# Side-chain replacements in a minibinder against a Nocardia CdiI domain protein

The starting design was a helical minibinder of 64 residues, set mainly by its first helix against a CdiI immunity protein domain-containing protein from Nocardia.

Target sequence, possibly a single domain: MIYPRRGSAGRVARLANVARESWMQDWPIEVADPRRLGEFVELLNANKADWELSFWLLDLVLESAEGGLPERIEPLVDTLVAVWAATRAPGIAHRLEYWALPDACDPEEMFAVTPLVREVRRRIGHDT

Starting binder sequence: PPPSRAFQQIQRLMKKNLSKEQYERFISMDKGELAGAFGEIVGAMPPEDARRYEKYFKEYQAEQ

Folding the sequences together gives this model.
Amino acid sequence: MIYPRRGSAGRVARLANVARESWMQDWPIEVADPRRLGEFVELLNANKADWELSFWLLDLVLESAEGGLPERIEPLVDTLVAVWAATRAPGIAHRLEYWALPDACDPEEMFAVTPLVREVRRRIGHDT
Amino acid sequence: PPPSRAFQQIQRLMKKNLSKEQYERFISMDKGELAGAFGEIVGAMPPEDARRYEKYFKEYQAEQ
């Protein structure tokens, strides 16, 4: 299963204390906040064994990091590797592939987080 | 259905560059309404972001 069950987004919004509205189609983009990145990373670490919560928390973390990369990216790389190790879920691999843009060659089309996500995928063996 | 990647990119560009009031007004618009607002939206952006917005908006318009 690639996509989590419907109730999981509401659970993550409550855990993260973000103002998700039912009309929001891409709600992690709406509520992402670079100033809260550390808090969201802690929530992801605390819930990494639950792939459905990790699915949404991973997006919330990466949307927030896209708005302002942390000075040190290695703790974030380590967190994402640990999320894969704890879940081994196709949905997590799907989200990592989205951010990695494995077929993109033009730096202007890449996310600011793309290099760090490509490093995650290299470490877990998904880059080939 | 999977979300439109092109729409997600214009959404990120609008959130980055527009005031909260402008963003909230434009984010709920359909393709036709966004096309009518194109000049106002890109006029609020640095040239690099305006170019990226135009590229992704054309991709979004081409989607079914």

Along helix 1, binder Arg5, Gln8, Gln11, Arg12 and Lys15 met a target surface combining acidic groups (Asp26, Glu30, Glu63) with nonpolar and aromatic ones (Ile29, Tyr98, Phe111). Binder Tyr23 in helix 2 hydrogen-bonded to target Glu30, while binder Arg51 and Lys55 in helix 4 formed salt bridges with target Glu108 and Glu109. All structures and binding effects described here were computed, and none is an experimental finding.

## Q11M and K55T

The candidate carrying Q11M and K55T was predicted to match the starting design, which was retained. Binder Met11 lay against target Asp26, Ile29 and Glu30 but lacked glutamine's hydrogen bond to Glu30. Binder Thr55 gave up the salt bridge to target Glu109. Neither polar contact appeared essential.

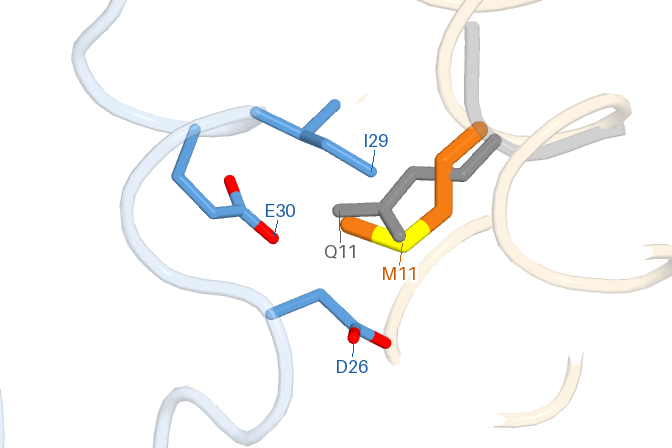
Q11M beside target Asp26, Ile29 and Glu30, with the old side chain gray, the new one orange and target residues blue. These views use one predicted model apiece and draw its polar contacts as dashes; the discussion ignores those that don't recur across predictions.

## F7K and Y23R

With F7K and Y23R, predicted binding was far better than that of the starting design, and both were carried forward. Binder Lys7 hydrogen-bonded to target Gln25, where phenylalanine had made no lasting contact. Binder Arg23 exchanged a hydrogen bond for a salt bridge with target Glu30 and rested against target Trp23. Added positive charge plausibly suited this acidic surface, although the comparison did not separate the replacements.

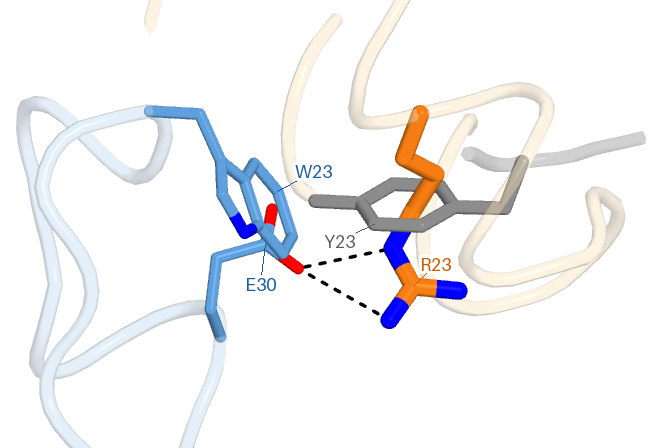
Y23R with target Trp23 and Glu30.

## Q8Y and I27L

Q8Y and I27L made the modelled binder far inferior to the best design so far. Binder Tyr8 reached target Glu63 and Trp99 but lost glutamine's hydrogen bonds to target Asp26 and Tyr98. In helix 2, binder Leu27 still lay against target Trp23, though no longer against Gln25 or Glu30. The ring's wider contact apparently did not offset the combined losses.

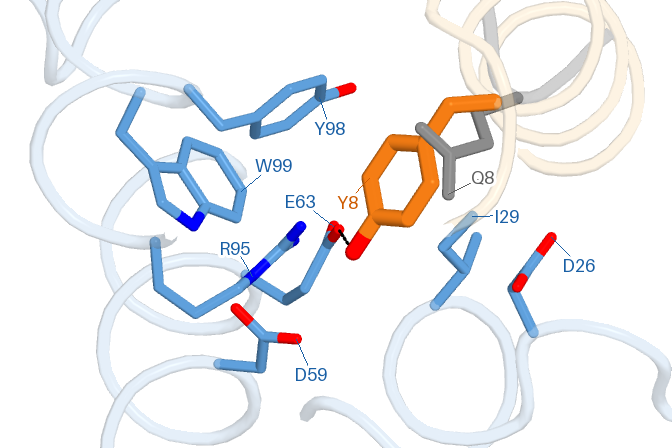
Q8Y among target Asp26, Ile29, Glu63, Tyr98 and Trp99.

## E24D

E24D was predicted to be strongly unfavorable relative to the best design so far. Binder Glu24 in helix 2 had leaned on target Trp23, despite the nearby negative charge of target Glu21. Aspartate lost that contact, and the salt bridge from binder Lys20 to target Glu21 also disappeared. Since the charge was unchanged, shorter reach was the likely cause.

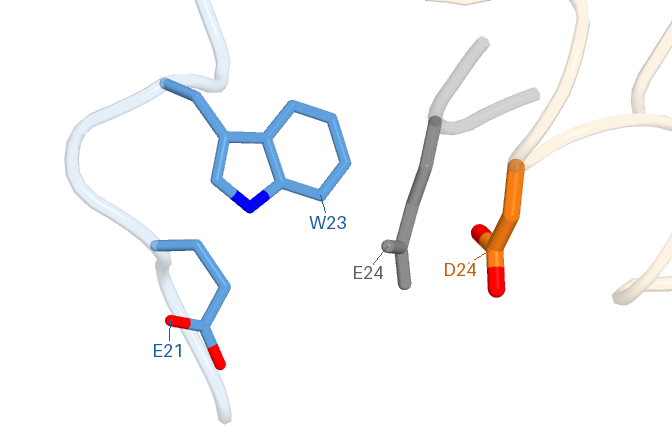
E24D near target Glu21 and Trp23.

## Q8R and Q11I

The pair Q8R and Q11I was computed to underperform the best design so far by a wide margin. Binder Arg8 formed a salt bridge with target Glu63, but the hydrogen bonds of both glutamines vanished. Binder Arg12 also lost its hold on target Ile29 and Tyr98, suggesting that the two arginines competed for one site.

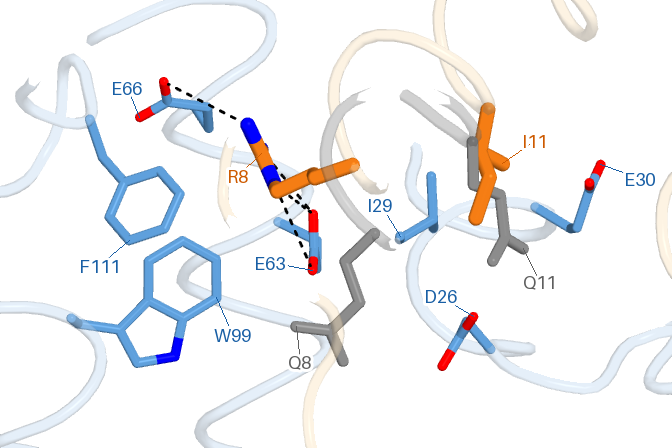
Q8R and Q11I with target Asp26, Ile29, Glu63, Trp99 and Phe111.

## R23N and E24F

Binding with R23N and E24F was expected to be far worse than that of the best design so far. Binder Asn23 offered target Glu30 only a hydrogen bond and no longer reached target Trp23, while binder Phe24 preserved its position's contact with that ring. Losing arginine's length and charge was a plausible explanation, though it was not isolated.

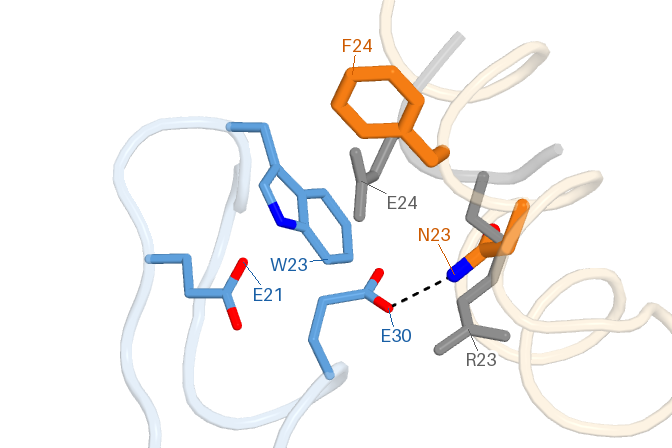
R23N and E24F beside target Glu21, Trp23 and Glu30.

## Q11A and I27L

Q11A and I27L made the binder superior in predicted binding to the best design so far, and both were kept. Binder Ala11 retained contact with target Ile29, and binder Leu27 with target Trp23, although each touched less of the target than its predecessor. Elsewhere, salt bridges appeared from binder Lys7 and Arg52 to target Asp26 and Glu108, respectively. A small, helix-favoring alanine may have let the binder settle differently, but the local contacts did not explain the gain.

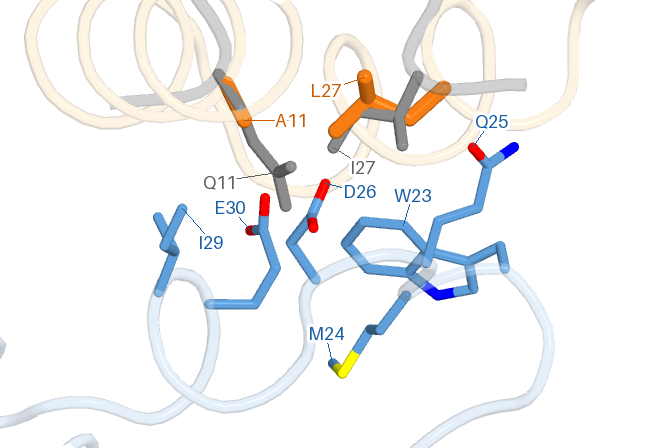
I27L and Q11A with target Trp23, Gln25, Asp26, Ile29 and Glu30.

## P2I

P2I had essentially no predicted effect, leaving the best design so far unchanged. Binder Pro2, in the amino-terminal loop, had rested on target Tyr3, whereas isoleucine found no consistent partner. That contact seemed to contribute little.

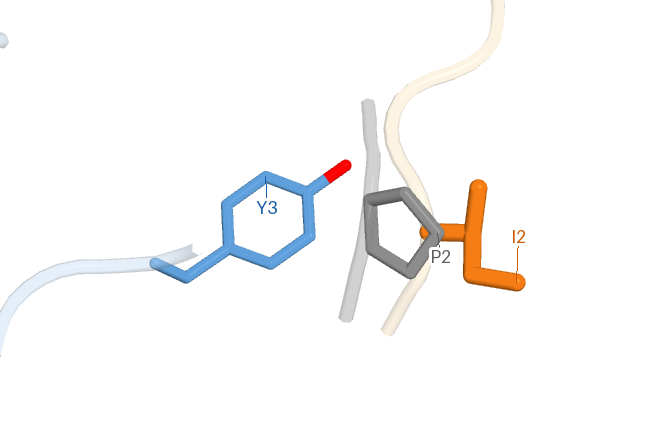
P2I near target Tyr3.

## E24R and Y56H

The candidate with E24R and Y56H was predicted to match the best design so far and was not adopted. Binder Arg24 stayed against target Trp23 and removed the like-charge pairing with target Glu21. In helix 4, binder His56 only grazed target Glu109, to which tyrosine had hydrogen-bonded. The effects may have been small or may have cancelled.

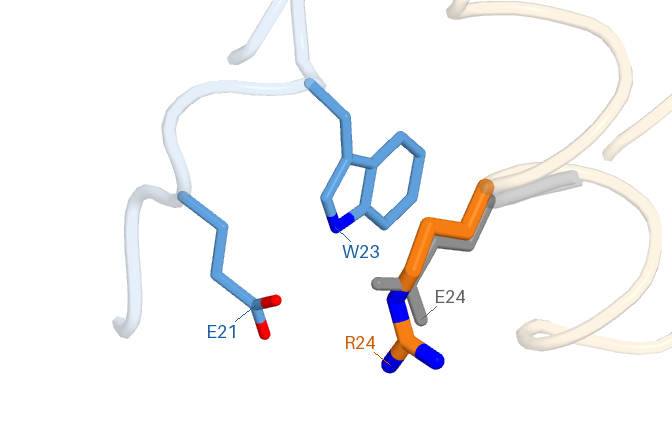
E24R with target Glu21 and Trp23.

## Q8T and M29H

With Q8T and M29H, computed binding was far worse than that of the best design so far. Binder Thr8 kept the hydrogen bond to target Tyr98 but not the one to Asp26. Binder Met29, in a loop, had merely brushed target Gln25, and histidine made no stable contact. Threonine may have been too short to bridge both partners, although M29H could also have contributed.

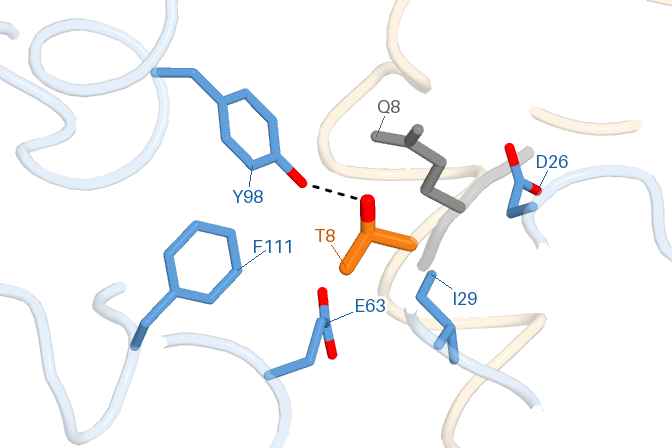
Q8T among target Asp26, Ile29, Tyr98 and Phe111.

## K7F

K7F left the modelled binder on par with the best design so far, so lysine stayed. Binder Phe7 lay against target Gln25, without lysine's hydrogen bond to that residue or its salt bridge to target Asp26. This reversal suggested that Y23R had supplied most of the earlier joint gain, though the surrounding sequence had since changed.

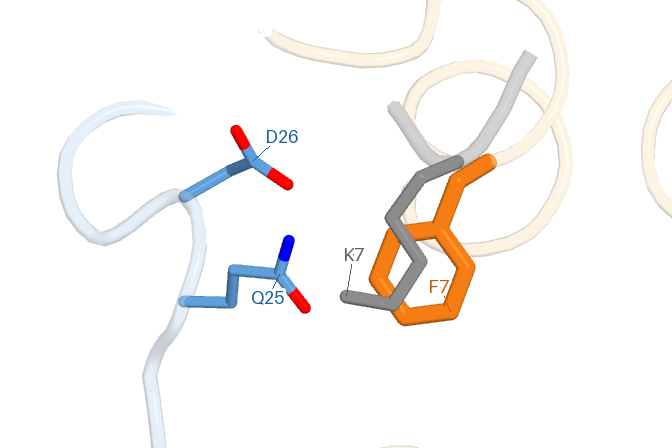
K7F beside target Gln25 and Asp26.

## E48R and R52K

E48R and R52K had no appreciable predicted effect and were set aside. Binder Arg48 formed a salt bridge with target Glu108 as those from binder positions 51 and 52 were lost. Helix 4 apparently could supply that positive partner from more than one position.

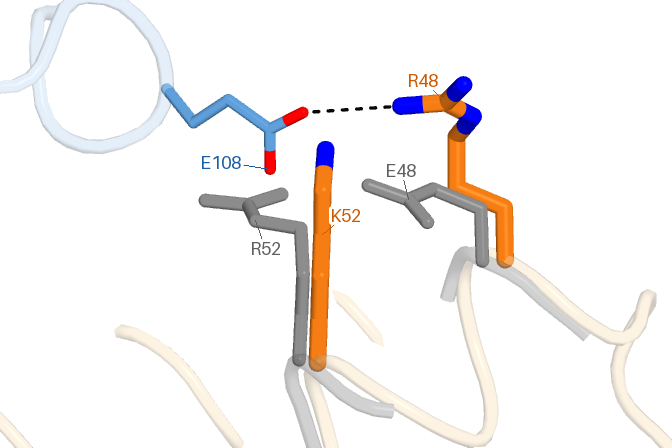
R52K and E48R with target Glu108.

## R12F

R12F was predicted to greatly underperform the best design so far. Binder Arg12 had lain across target Ile29 and Phe111, paired with Glu63 and hydrogen-bonded to Tyr98. Phenylalanine instead met target Glu66 and Gly67, and binder Gln8 lost its hydrogen bond to target Asp26. The site probably depended on arginine's combination of a long aliphatic stem and a charged, hydrogen-donating tip.

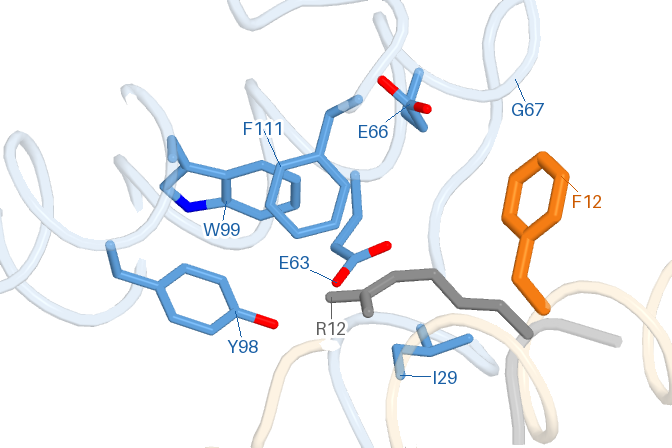
R12F among target Ile29, Glu63, Glu66, Gly67, Tyr98 and Phe111.

## P3S

Binding with P3S was expected to be better than that of the best design so far, and the replacement was carried forward. Binder Pro3 had touched target Tyr3, whereas serine hydrogen-bonded to target Asp26 through both side chain and backbone. Proline has neither a hydroxyl nor a backbone NH, which plausibly explained the gain. Binder Pro2 also settled against target Phe55 and Arg95, although binder Lys7 lost its salt bridge.

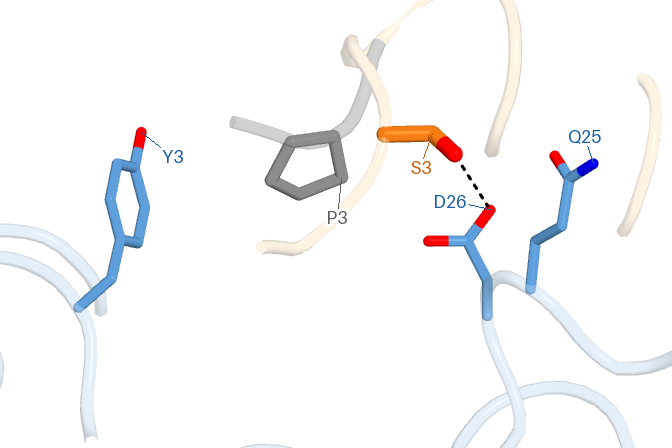
P3S with target Tyr3, Gln25 and Asp26.

## K55Y

In predicted binding, K55Y put the candidate on par with the best design so far, and it was not kept. Binder Tyr55 replaced the salt bridge to target Glu109 with a hydrogen bond, while binder Tyr56 lost contact with the same glutamate. This region again seemed tolerant.

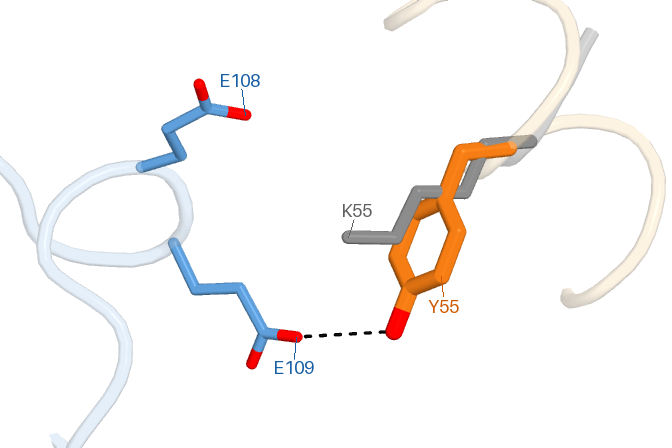
K55Y near target Glu108 and Glu109.

## P1I and K15R

P1I and K15R were computed to be neutral, so the best design so far stood. Binder Ile1 kept the contact with target Tyr3 and added a backbone hydrogen bond to target Gln25. Binder Arg15, like lysine, bonded to the target backbone at Ile29, Glu30 and Ala32, suggesting that either long, positive donor served.

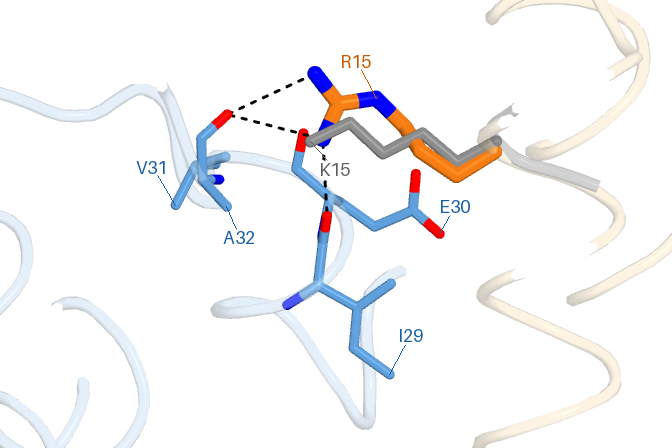
K15R with target Ile29, Glu30, Val31 and Ala32.

## Q8W and E24W

The candidate with Q8W and E24W was predicted to fall far short of the best design so far. Binder Trp24 remained against target Trp23. Binder Trp8 covered more surface and bonded to target Glu63, but forfeited the hydrogen bonds to target Asp26 and Tyr98. Binder Arg12 again lost target Ile29 and Tyr98, consistent with crowding from position 8, though neither replacement was examined alone.

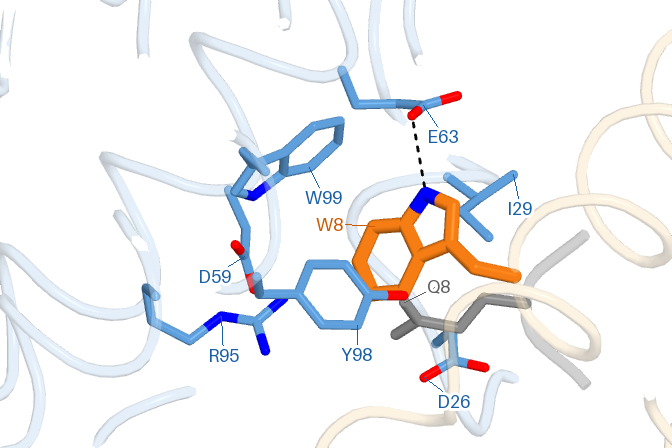
Q8W among target Asp26, Ile29, Asp59, Glu63, Tyr98 and Trp99.

## P1M and K20R

With P1M and K20R, expected binding was about equal to that of the best design so far, and neither was adopted. Binder Met1 took over proline's contact with target Tyr3. In helix 2, binder Arg20 reproduced lysine's salt bridge to target Glu21 and its contact with target Trp23, as befitted similar chemistry.

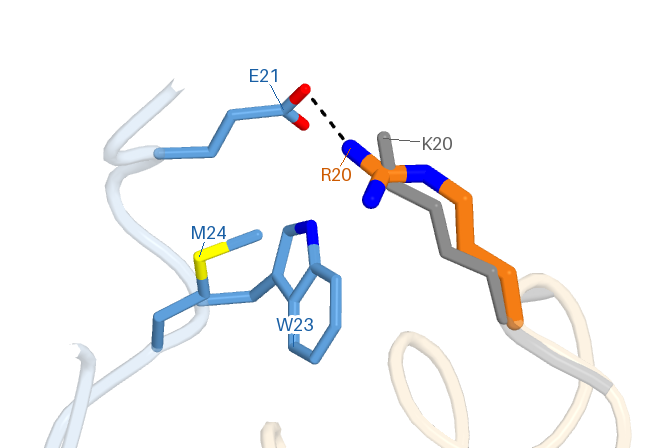
K20R beside target Glu21, Trp23 and Met24.

## E24K and L27I

E24K and L27I left predicted binding level with the best design so far, which was retained. Binder Lys24 and Ile27 both stayed against target Trp23, and isoleucine also met target Gln25. Removing the negative charge near target Glu21 again brought no evident benefit. The tolerance of isoleucine hinted, without proving, that Q11A had mattered more than I27L.

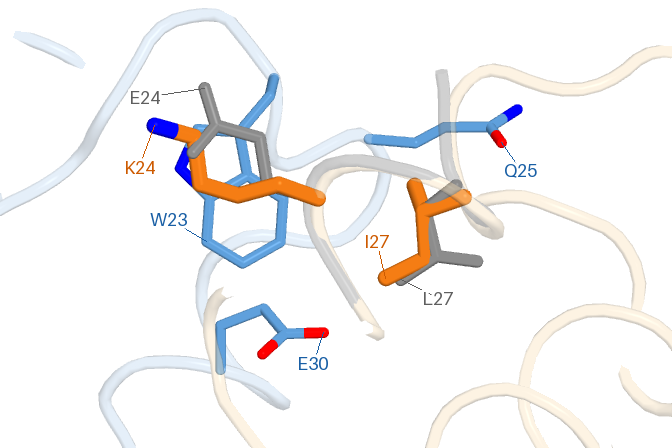
L27I and E24K with target Trp23, Gln25 and Glu30.

## The design with P3S, F7K, Q11A, Y23R and I27L

The best design overall combined these replacements. Its interface was modelled with confidence, and it was predicted to bind far better than the start.

Final binder sequence: PPSSRAKQQIARLMKKNLSKEQRERFLSMDKGELAGAFGEIVGAMPPEDARRYEKYFKEYQAEQ

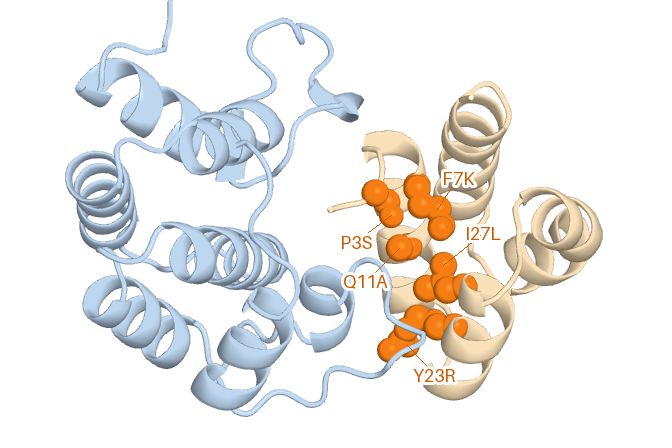
The final complex, with the target pale blue, the binder pale orange and side chains differing from the start as orange spheres.

The predictions favored a binder centered on Gln8, bridging target Asp26 and Tyr98, and Arg12, pairing with target Glu63 while covering Ile29 and Phe111. On the same binder helix, alanine sufficed at position 11, and lysine or arginine served at 15. They also favored binder Ser3 as a donor to target Asp26, binder Arg23 opposite target Glu30, and a long positive side chain at binder position 20 facing target Glu21. Binder positions 24 and 27 were best filled by side chains that reached target Trp23, with length apparently mattering more than charge at 24. Binder positions 1, 2 and 7 and helix 4 tolerated the changes tried.

The predictions argued most directly against phenylalanine at binder position 12 and aspartate at 24. They also disfavored every candidate that replaced binder Gln8 or Arg23, although those changes always came with a second replacement.